# Minibinder variants against TnpV

A tyrosine beside a strip of acidic side chains marks this site on the target, the TnpV protein from Eubacteriales. Every structure and outcome here is computed, and none comes from measurement.

Target sequence: MIDDKYYRYAAEQMERASREKKKYNGYKDKPERICFYTGRPYAERHEVFPGRPNRQISIEYGFQVDICPEKHRELQDNITPWAKAENQKWRSTYERAYIDRLMDEGEREEDALQSWMRLIGRNYIEELIPR

Starting minibinder, 76 residues: VSDLERLSSIELITLKFQVQARLREMAREGGKSEPEIFSLRQERRGILAILRRRKAAGEPDAALADDSDEEFARLQ

Modelled complex:
């Protein structure tokens, strides 16, 4: 089940990244980053999908979360039960948001899933079956 | 959830088409109606989840959405 707060946040980041990519000349300096969990300033921007191609893809498509340094390190280390569950939650949330965006534009869900598989290479939503 | 569960699979597919048509219209308009878009996406997800479960249980009508969404929409 997709969490409302996570989903809305993810959709906002993807839209922001899309706007910034289309505005080379005049795009604004980044504002002070606010931690998703605590609301505190000085957050670090975390790329949700690790690995050489997927980290750059995360930056390009806005698969990112602003996180205070302490929680960001915990997610990166991926050792604690919370970090393992939270990483899965963010990854499935971004997959869902990406698929929904394509479906809004008219793609069938199975075709949007295949587009996701070509982009990220892994399925995080168990009820969807990639080819 | 319980309200959608009362609909037949054909009724769910019809509703899915209507929701998807509205979402496409809103995507073309460019004006952001975030609460409406979010609500429509939630409804679409609920419909798909029910149809997916019914298809796994062997109901033939639930599979129509997978094979002929464009054809089903054209006939309606």
């Amino acid at each position: 089940m997709i969490d409302d707060k996570y989903y809305r946040y993810a959709a906002e980041q993807m839209e922001r990244a899309s706007r910034e990519k289309k505005k080379y000349n005049g795009y604004k300096d980044k504002p002070e980053r606010i931690c998703f969990y605590t609301g505190r300033p000085y957050a670090e921007r975390h790329e949700v999908f690790p690995g050489r191609p997927n980290r750059q893809i995360s930056i390009e498509y806005g698969f990112q979360v602003d996180i205070c340094p302490e929680k960001h390190r915990e997610l990166q280390d991926n050792i604690t039960p919370w970090a393992k569950a939270e990483n899965q939650k963010w990854r499935s949330t971004y997959e869902r948001a990406y698929i929904d965006r394509l479906m809004d534009e008219g793609e069938r869900e199975e075709d949007a899933l295949q587009s996701w598989m070509r982009l990220i290479g892994r399925n995080y939503i168990e009820e969807l079956i990639p080819r | 959830v319980s309200d959608l569960e009362r609909l037949s699979s054909i009724e769910l597919i019809t509703l899915k088409f209507q929701v998807q048509a509205r979402l496409r219209e809103m995507a073309r308009e460019g004006g952001k109606s975030e609460p409406e878009i979010f609500s429509l996406r939630q409804e679409r997800r609920g419909i798909l989840a029910i149809l997916r479960r019914r298809k796994a249980a062997g109901e033939p009508d639930a599979a129509l959405a997978d094979d002929s969404d464009e054809e089903f929409a054209r006939l309606q």

Each trial makes one or more swaps in the running best binder, initially the starting design, and is compared with it.

## Trial 1

Problem: Binder Arg44 and Arg45 on helix 2 form salt bridges with target Asp100, while Asp66 on helix 3 lies near target Glu110. What does R44K+R45K+D66Y do?

Solution: Predicted affinity decreases sharply, and no reliable binding pose emerges. Lysine keeps the charge but may miss arginine's broader hydrogen bonding, although any of the swaps could be responsible.

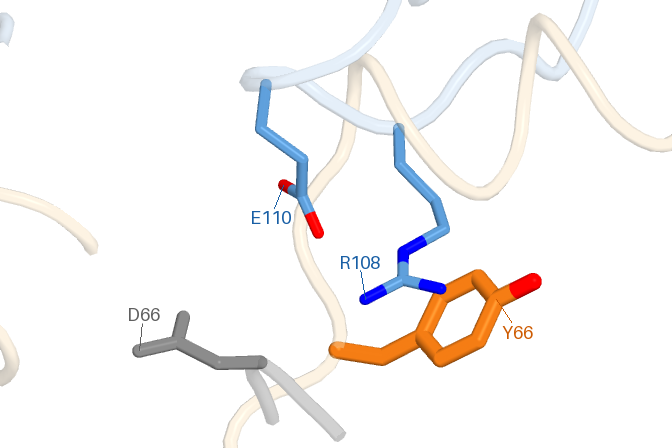
D66Y overlaid on the earlier pose, with the old side chain gray, the new one orange, and target Arg108 and Glu110 blue. In every panel, a dashed line is a polar contact in that particular model; the text goes by what most predictions agree on, which may be fewer bonds.

## Trial 2

Problem: Binder loop residue Lys32 has no stable target contact, whereas Phe38 on helix 2 rests against target Asp4, Tyr7 and Arg8. How does K32E+F38S fare?

Solution: There is a large decrease in predicted affinity, and the binder's placement becomes uncertain. Serine probably cannot replace the ring's packing, though the charge reversal may contribute.

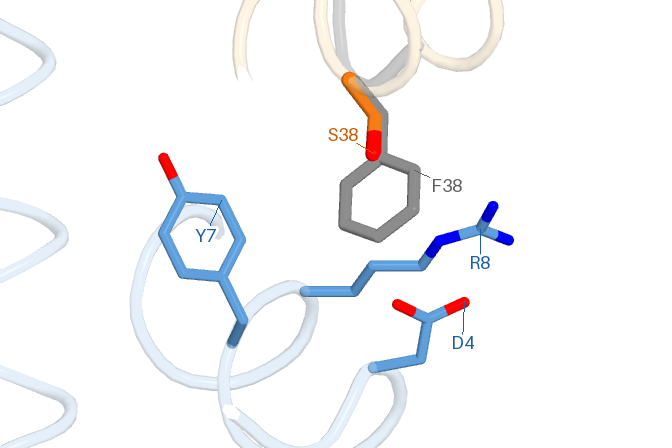
F38S on the earlier pose, with target Asp4, Tyr7 and Arg8.

## Trial 3

Problem: Binder Gln20 on helix 1 grazes target Met103, and Arg41 on helix 2 lies against target Tyr7 while pairing with Asp104. What follows from Q20F+R41H?

Solution: Predicted affinity decreases steeply, leaving no dependable pose. Shorter, mostly neutral histidine would likely lose the salt bridge, but its effect cannot be separated from the phenylalanine's.

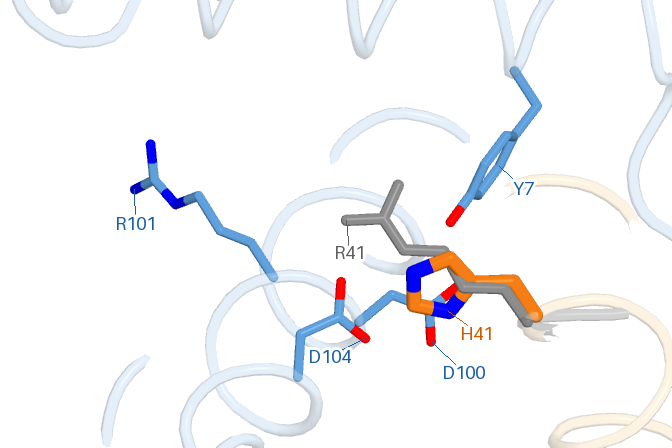
R41H on the earlier pose, with target Tyr7, Asp100, Arg101 and Asp104.

## Trial 4

Problem: Binder Asp66 hydrogen-bonds through its backbone to target Arg108 and sits near the like-charged Glu110. What does D66W do?

Solution: The swap greatly decreases predicted affinity, and the complex is unresolved. Tryptophan's bulk may cost more than any relief of repulsion gains.

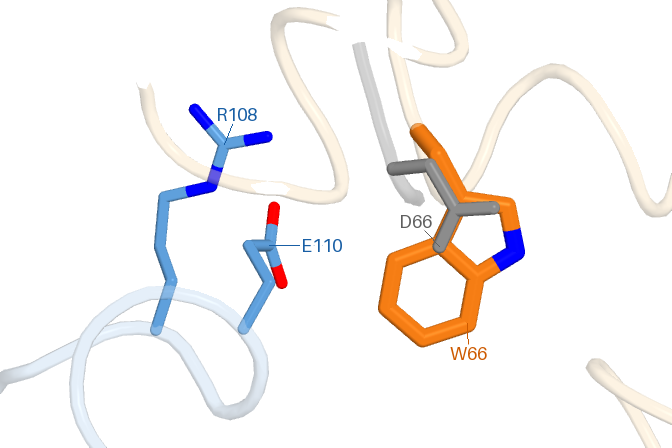
D66W on the earlier pose, beside target Arg108 and Glu110.

## Trial 5

Problem: Binder Arg24 on helix 1 brushes target Asp104, Glu105 and Gly106, and loop residue Glu34 has no regular partner. What about R24F+E34D?

Solution: Predicted affinity decreases markedly, with no trustworthy pose. Losing a positive charge near acidic residues is one possible cause, but neither swap is isolated.

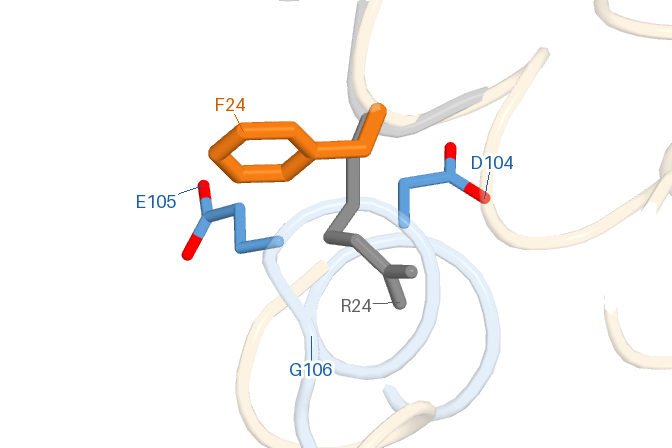
R24F on the earlier pose, near target Asp104, Glu105 and Gly106.

## Trial 6

Problem: On binder helix 2, Gln42 skims target Asp4, while Arg45 engages target Tyr7, Arg96 and Asp100. How does Q42H+R45Q compare?

Solution: A steep decrease in predicted affinity comes with an uncertain pose. Neutral glutamine cannot form the Asp100 salt bridge, which may be part of the reason.

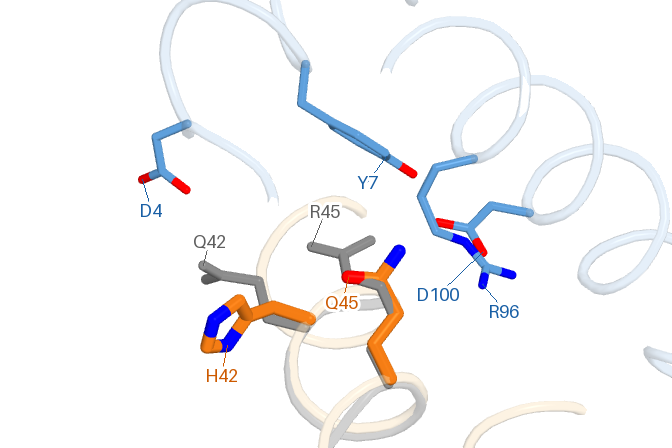
Q42H+R45Q on the earlier pose, with target Asp4, Tyr7, Arg96 and Asp100.

## Trial 7

Problem: Binder Ile37 on helix 2 just reaches target Asp104, and Arg44 pairs with target Asp100 and Asp104 while leaning on Met103. What does I37R+R44M bring?

Solution: Predicted affinity decreases greatly, and the binder cannot be placed reliably. Methionine lacks arginine's charged tip, and a new arginine at position 37 apparently does not compensate.

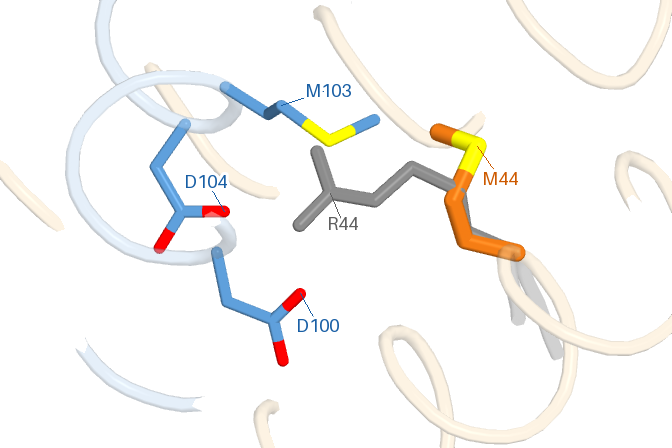
R44M with target Asp100, Met103 and Asp104.

## Trial 8

Problem: Binder Ile37 borders target Asp104, Phe38 meets the target's Tyr7 patch, and Arg44 bridges target Asp100 and Asp104. What happens with I37L+F38Y+R44K?

Solution: Although each swap is conservative, predicted affinity decreases sharply and no clear pose results. Lysine's shorter reach or tyrosine's added hydroxyl could be the cause.

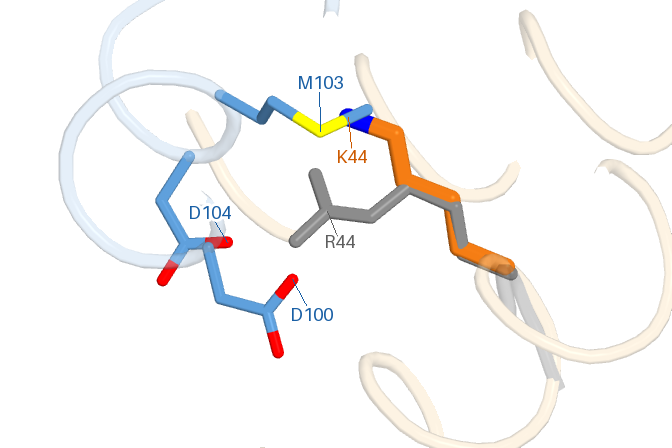
R44K on the earlier pose, with target Asp100, Met103 and Asp104.

## Trial 9

Problem: Binder Arg41 pairs with target Asp104, Arg52 on helix 2 pairs with target Glu109 and touches Glu127, and Asp66 meets target Arg108. What does R41D+R52W+D66W do?

Solution: Predicted affinity decreases heavily, without a credible pose. D66W was already costly alone, and aspartate at position 41 would probably repel target Asp104.

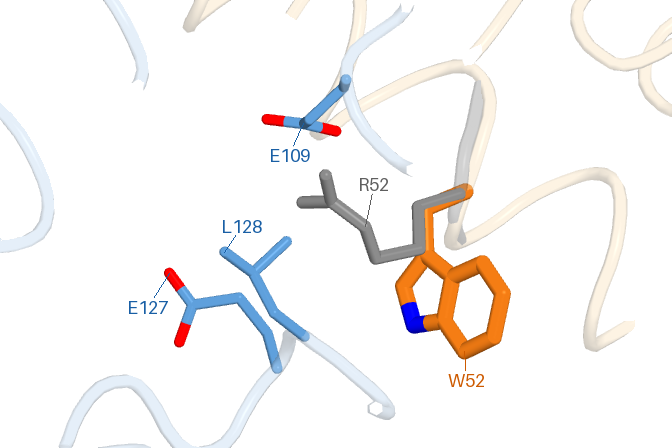
R52W on the earlier pose, near target Glu109, Glu127 and Leu128.

## Trial 10

Problem: Binder Arg24 makes only glancing contact with target Asp104, Glu105 and Gly106. How does R24Q fare?

Solution: A large decrease in predicted affinity follows, with the pose in doubt. Such light contacts do not explain it, though lost long-range attraction would fit both glutamine and phenylalanine here.

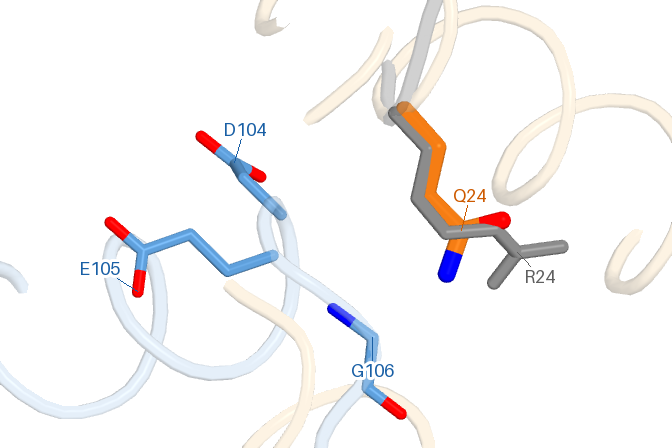
R24Q on the earlier pose, near target Asp104, Glu105 and Gly106.

## Trial 11

Problem: On binder helix 1, Leu23 rests on target Asp104 and Ala27 grazes it, while Arg44 pairs with it from helix 2. What comes of L23I+A27L+R44Q?

Solution: Predicted affinity decreases strongly, and the arrangement is unclear. Removing the charge and reshaping the packing around target Asp104 may both contribute.

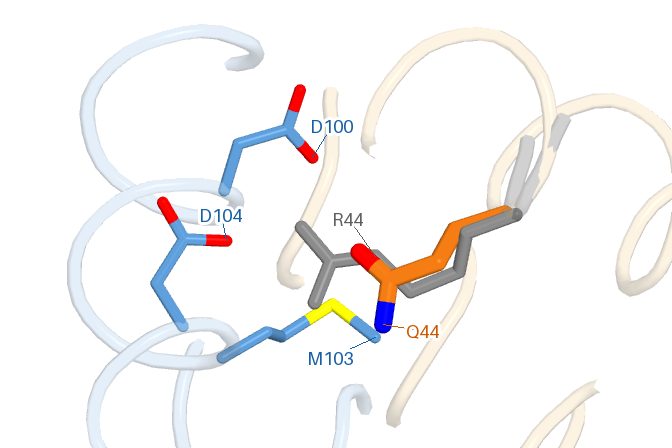
R44Q on the earlier pose, with target Asp100, Met103 and Asp104.

## Trial 12

Problem: Binder Leu51 on helix 2 has no lasting contact with the target. What does L51I do?

Solution: Predicted affinity increases greatly, making this the running best. Ile51 also lacks a steady partner. Elsewhere, binder Arg41 gains a hydrogen bond to target Tyr7, Arg45 loses its bond and packing with that ring, and Arg44 loses its salt bridge to target Asp100. Branched close to the backbone, isoleucine may shift how the helix sits, but the contacts do not explain so large a gain.

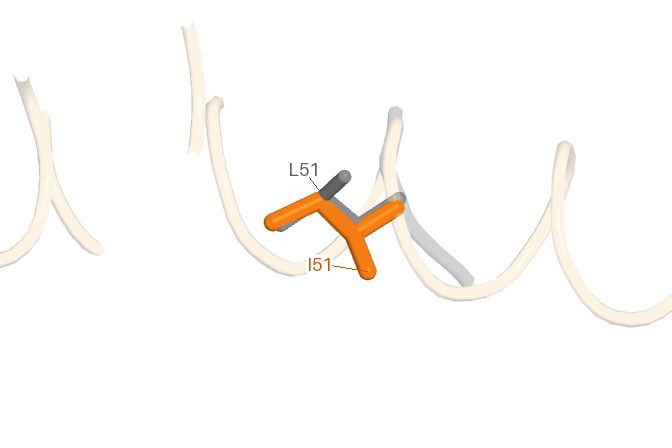
L51I, with no target residue near enough to draw.

## Trial 13

Problem: Binder loop residues Glu34 and Glu59 both lack consistent target contacts. How does E34S+E59D compare?

Solution: An increase in predicted affinity carries both swaps forward. Neither new residue holds the target, but neighbouring binder Ser33 gains a backbone hydrogen bond to target Glu15, suggesting that the loop settles differently.

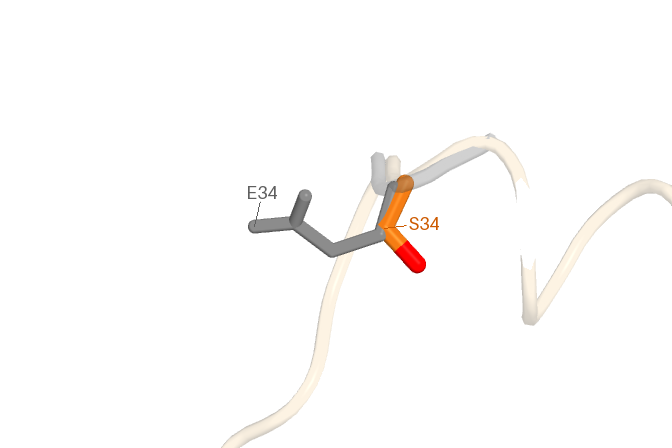
E34S, with no target residue within drawing range.

## Trial 14

Problem: Binder Ser33 hydrogen-bonds to target Glu15, Ile37 grazes target Asp104, and Leu48 on helix 2 brushes target Met103 and Glu109. What follows from S33L+I37L+L48D?

Solution: Predicted affinity increases, and all three swaps join the running best. Leu33 lies against target Ala11, Glu12 and Glu15, and binder Arg45 regains its bond and packing with target Tyr7. Leu37 still only grazes Asp104, while Asp48 approaches the like-charged Glu109. The added packing may outweigh that repulsion, though no swap can be credited alone.

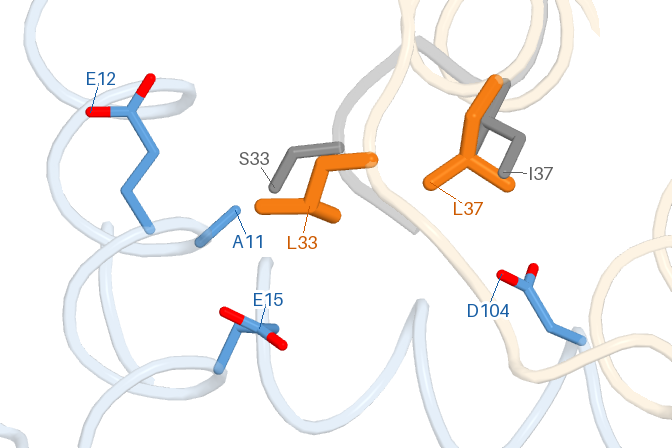
S33L+I37L with target Ala11, Glu12, Glu15 and Asp104.

## Trial 15

Problem: Binder Arg44 hydrogen-bonds to the backbone of target Asp100, leans on Met103 and pairs with Asp104. What does R44K do alone?

Solution: Predicted affinity decreases sharply, and no reliable pose remains. Charge alone seems insufficient. A need for arginine's flat, hydrogen-bonding guanidinium group would also fit the methionine and glutamine variants.

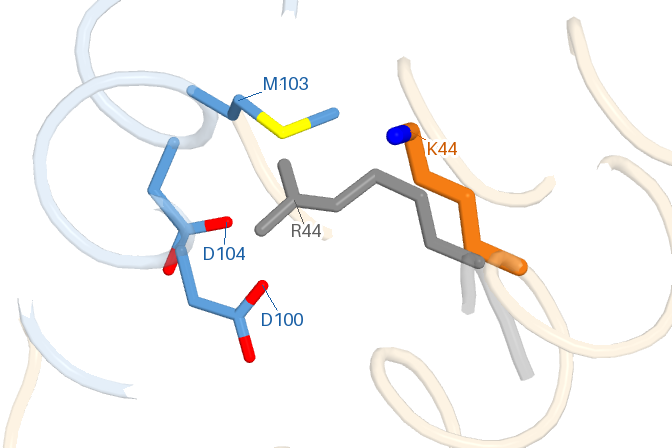
R44K with target Asp100, Met103 and Asp104.

## Trial 16

Problem: Binder Leu33 covers target Ala11, Glu12 and Glu15, and Phe38 covers target Tyr7, Arg8 and Ala11. How does L33I+F38G fare?

Solution: The pair decreases predicted affinity, so the running best stands. Ile33 keeps the same partners, while Gly38 has no stable contact. The missing ring is the likelier cause, and glycine may also loosen the helix.

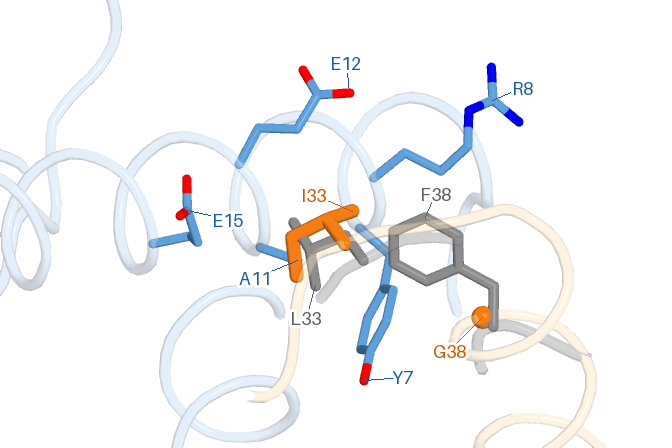
L33I+F38G with target Tyr7, Arg8, Ala11, Glu12 and Glu15.

## What the target wants

The overall best is S33L+E34S+I37L+L48D+L51I+E59D, with a confidently modelled interface and a large increase in predicted affinity over the start.

Final sequence: VSDLERLSSIELITLKFQVQARLREMAREGGKLSPELFSLRQERRGIDAIIRRRKAAGDPDAALADDSDEEFARLQ

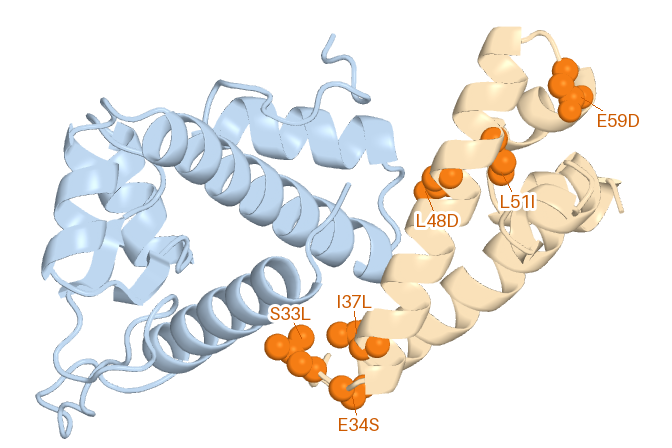
The final complex, with the target pale blue, the binder pale orange and side chains that differ from the start as orange spheres.

The predictions favor a row of arginines along binder helix 2. Arg41 and Arg44 pair with target Asp104, Arg45 with Asp100, and Arg52 with Glu109, while Arg41 and Arg45 also hydrogen-bond to target Tyr7. The evidence is clearest for Arg44, where even lysine is costly. The others were changed only in combination.

Around this row, the favored design has nonpolar packing: an aromatic ring at binder position 38 against target Tyr7, Arg8 and Ala11, an aliphatic side chain at 33 further along that target helix, and binder Leu23 and Ala27 against target Asp104. The predictions also favor isoleucine at 51 and arginine at 24, despite little or no direct contact. They argue against shortening or neutralizing the interface arginines, shrinking position 38, or placing a bulky aromatic at 66.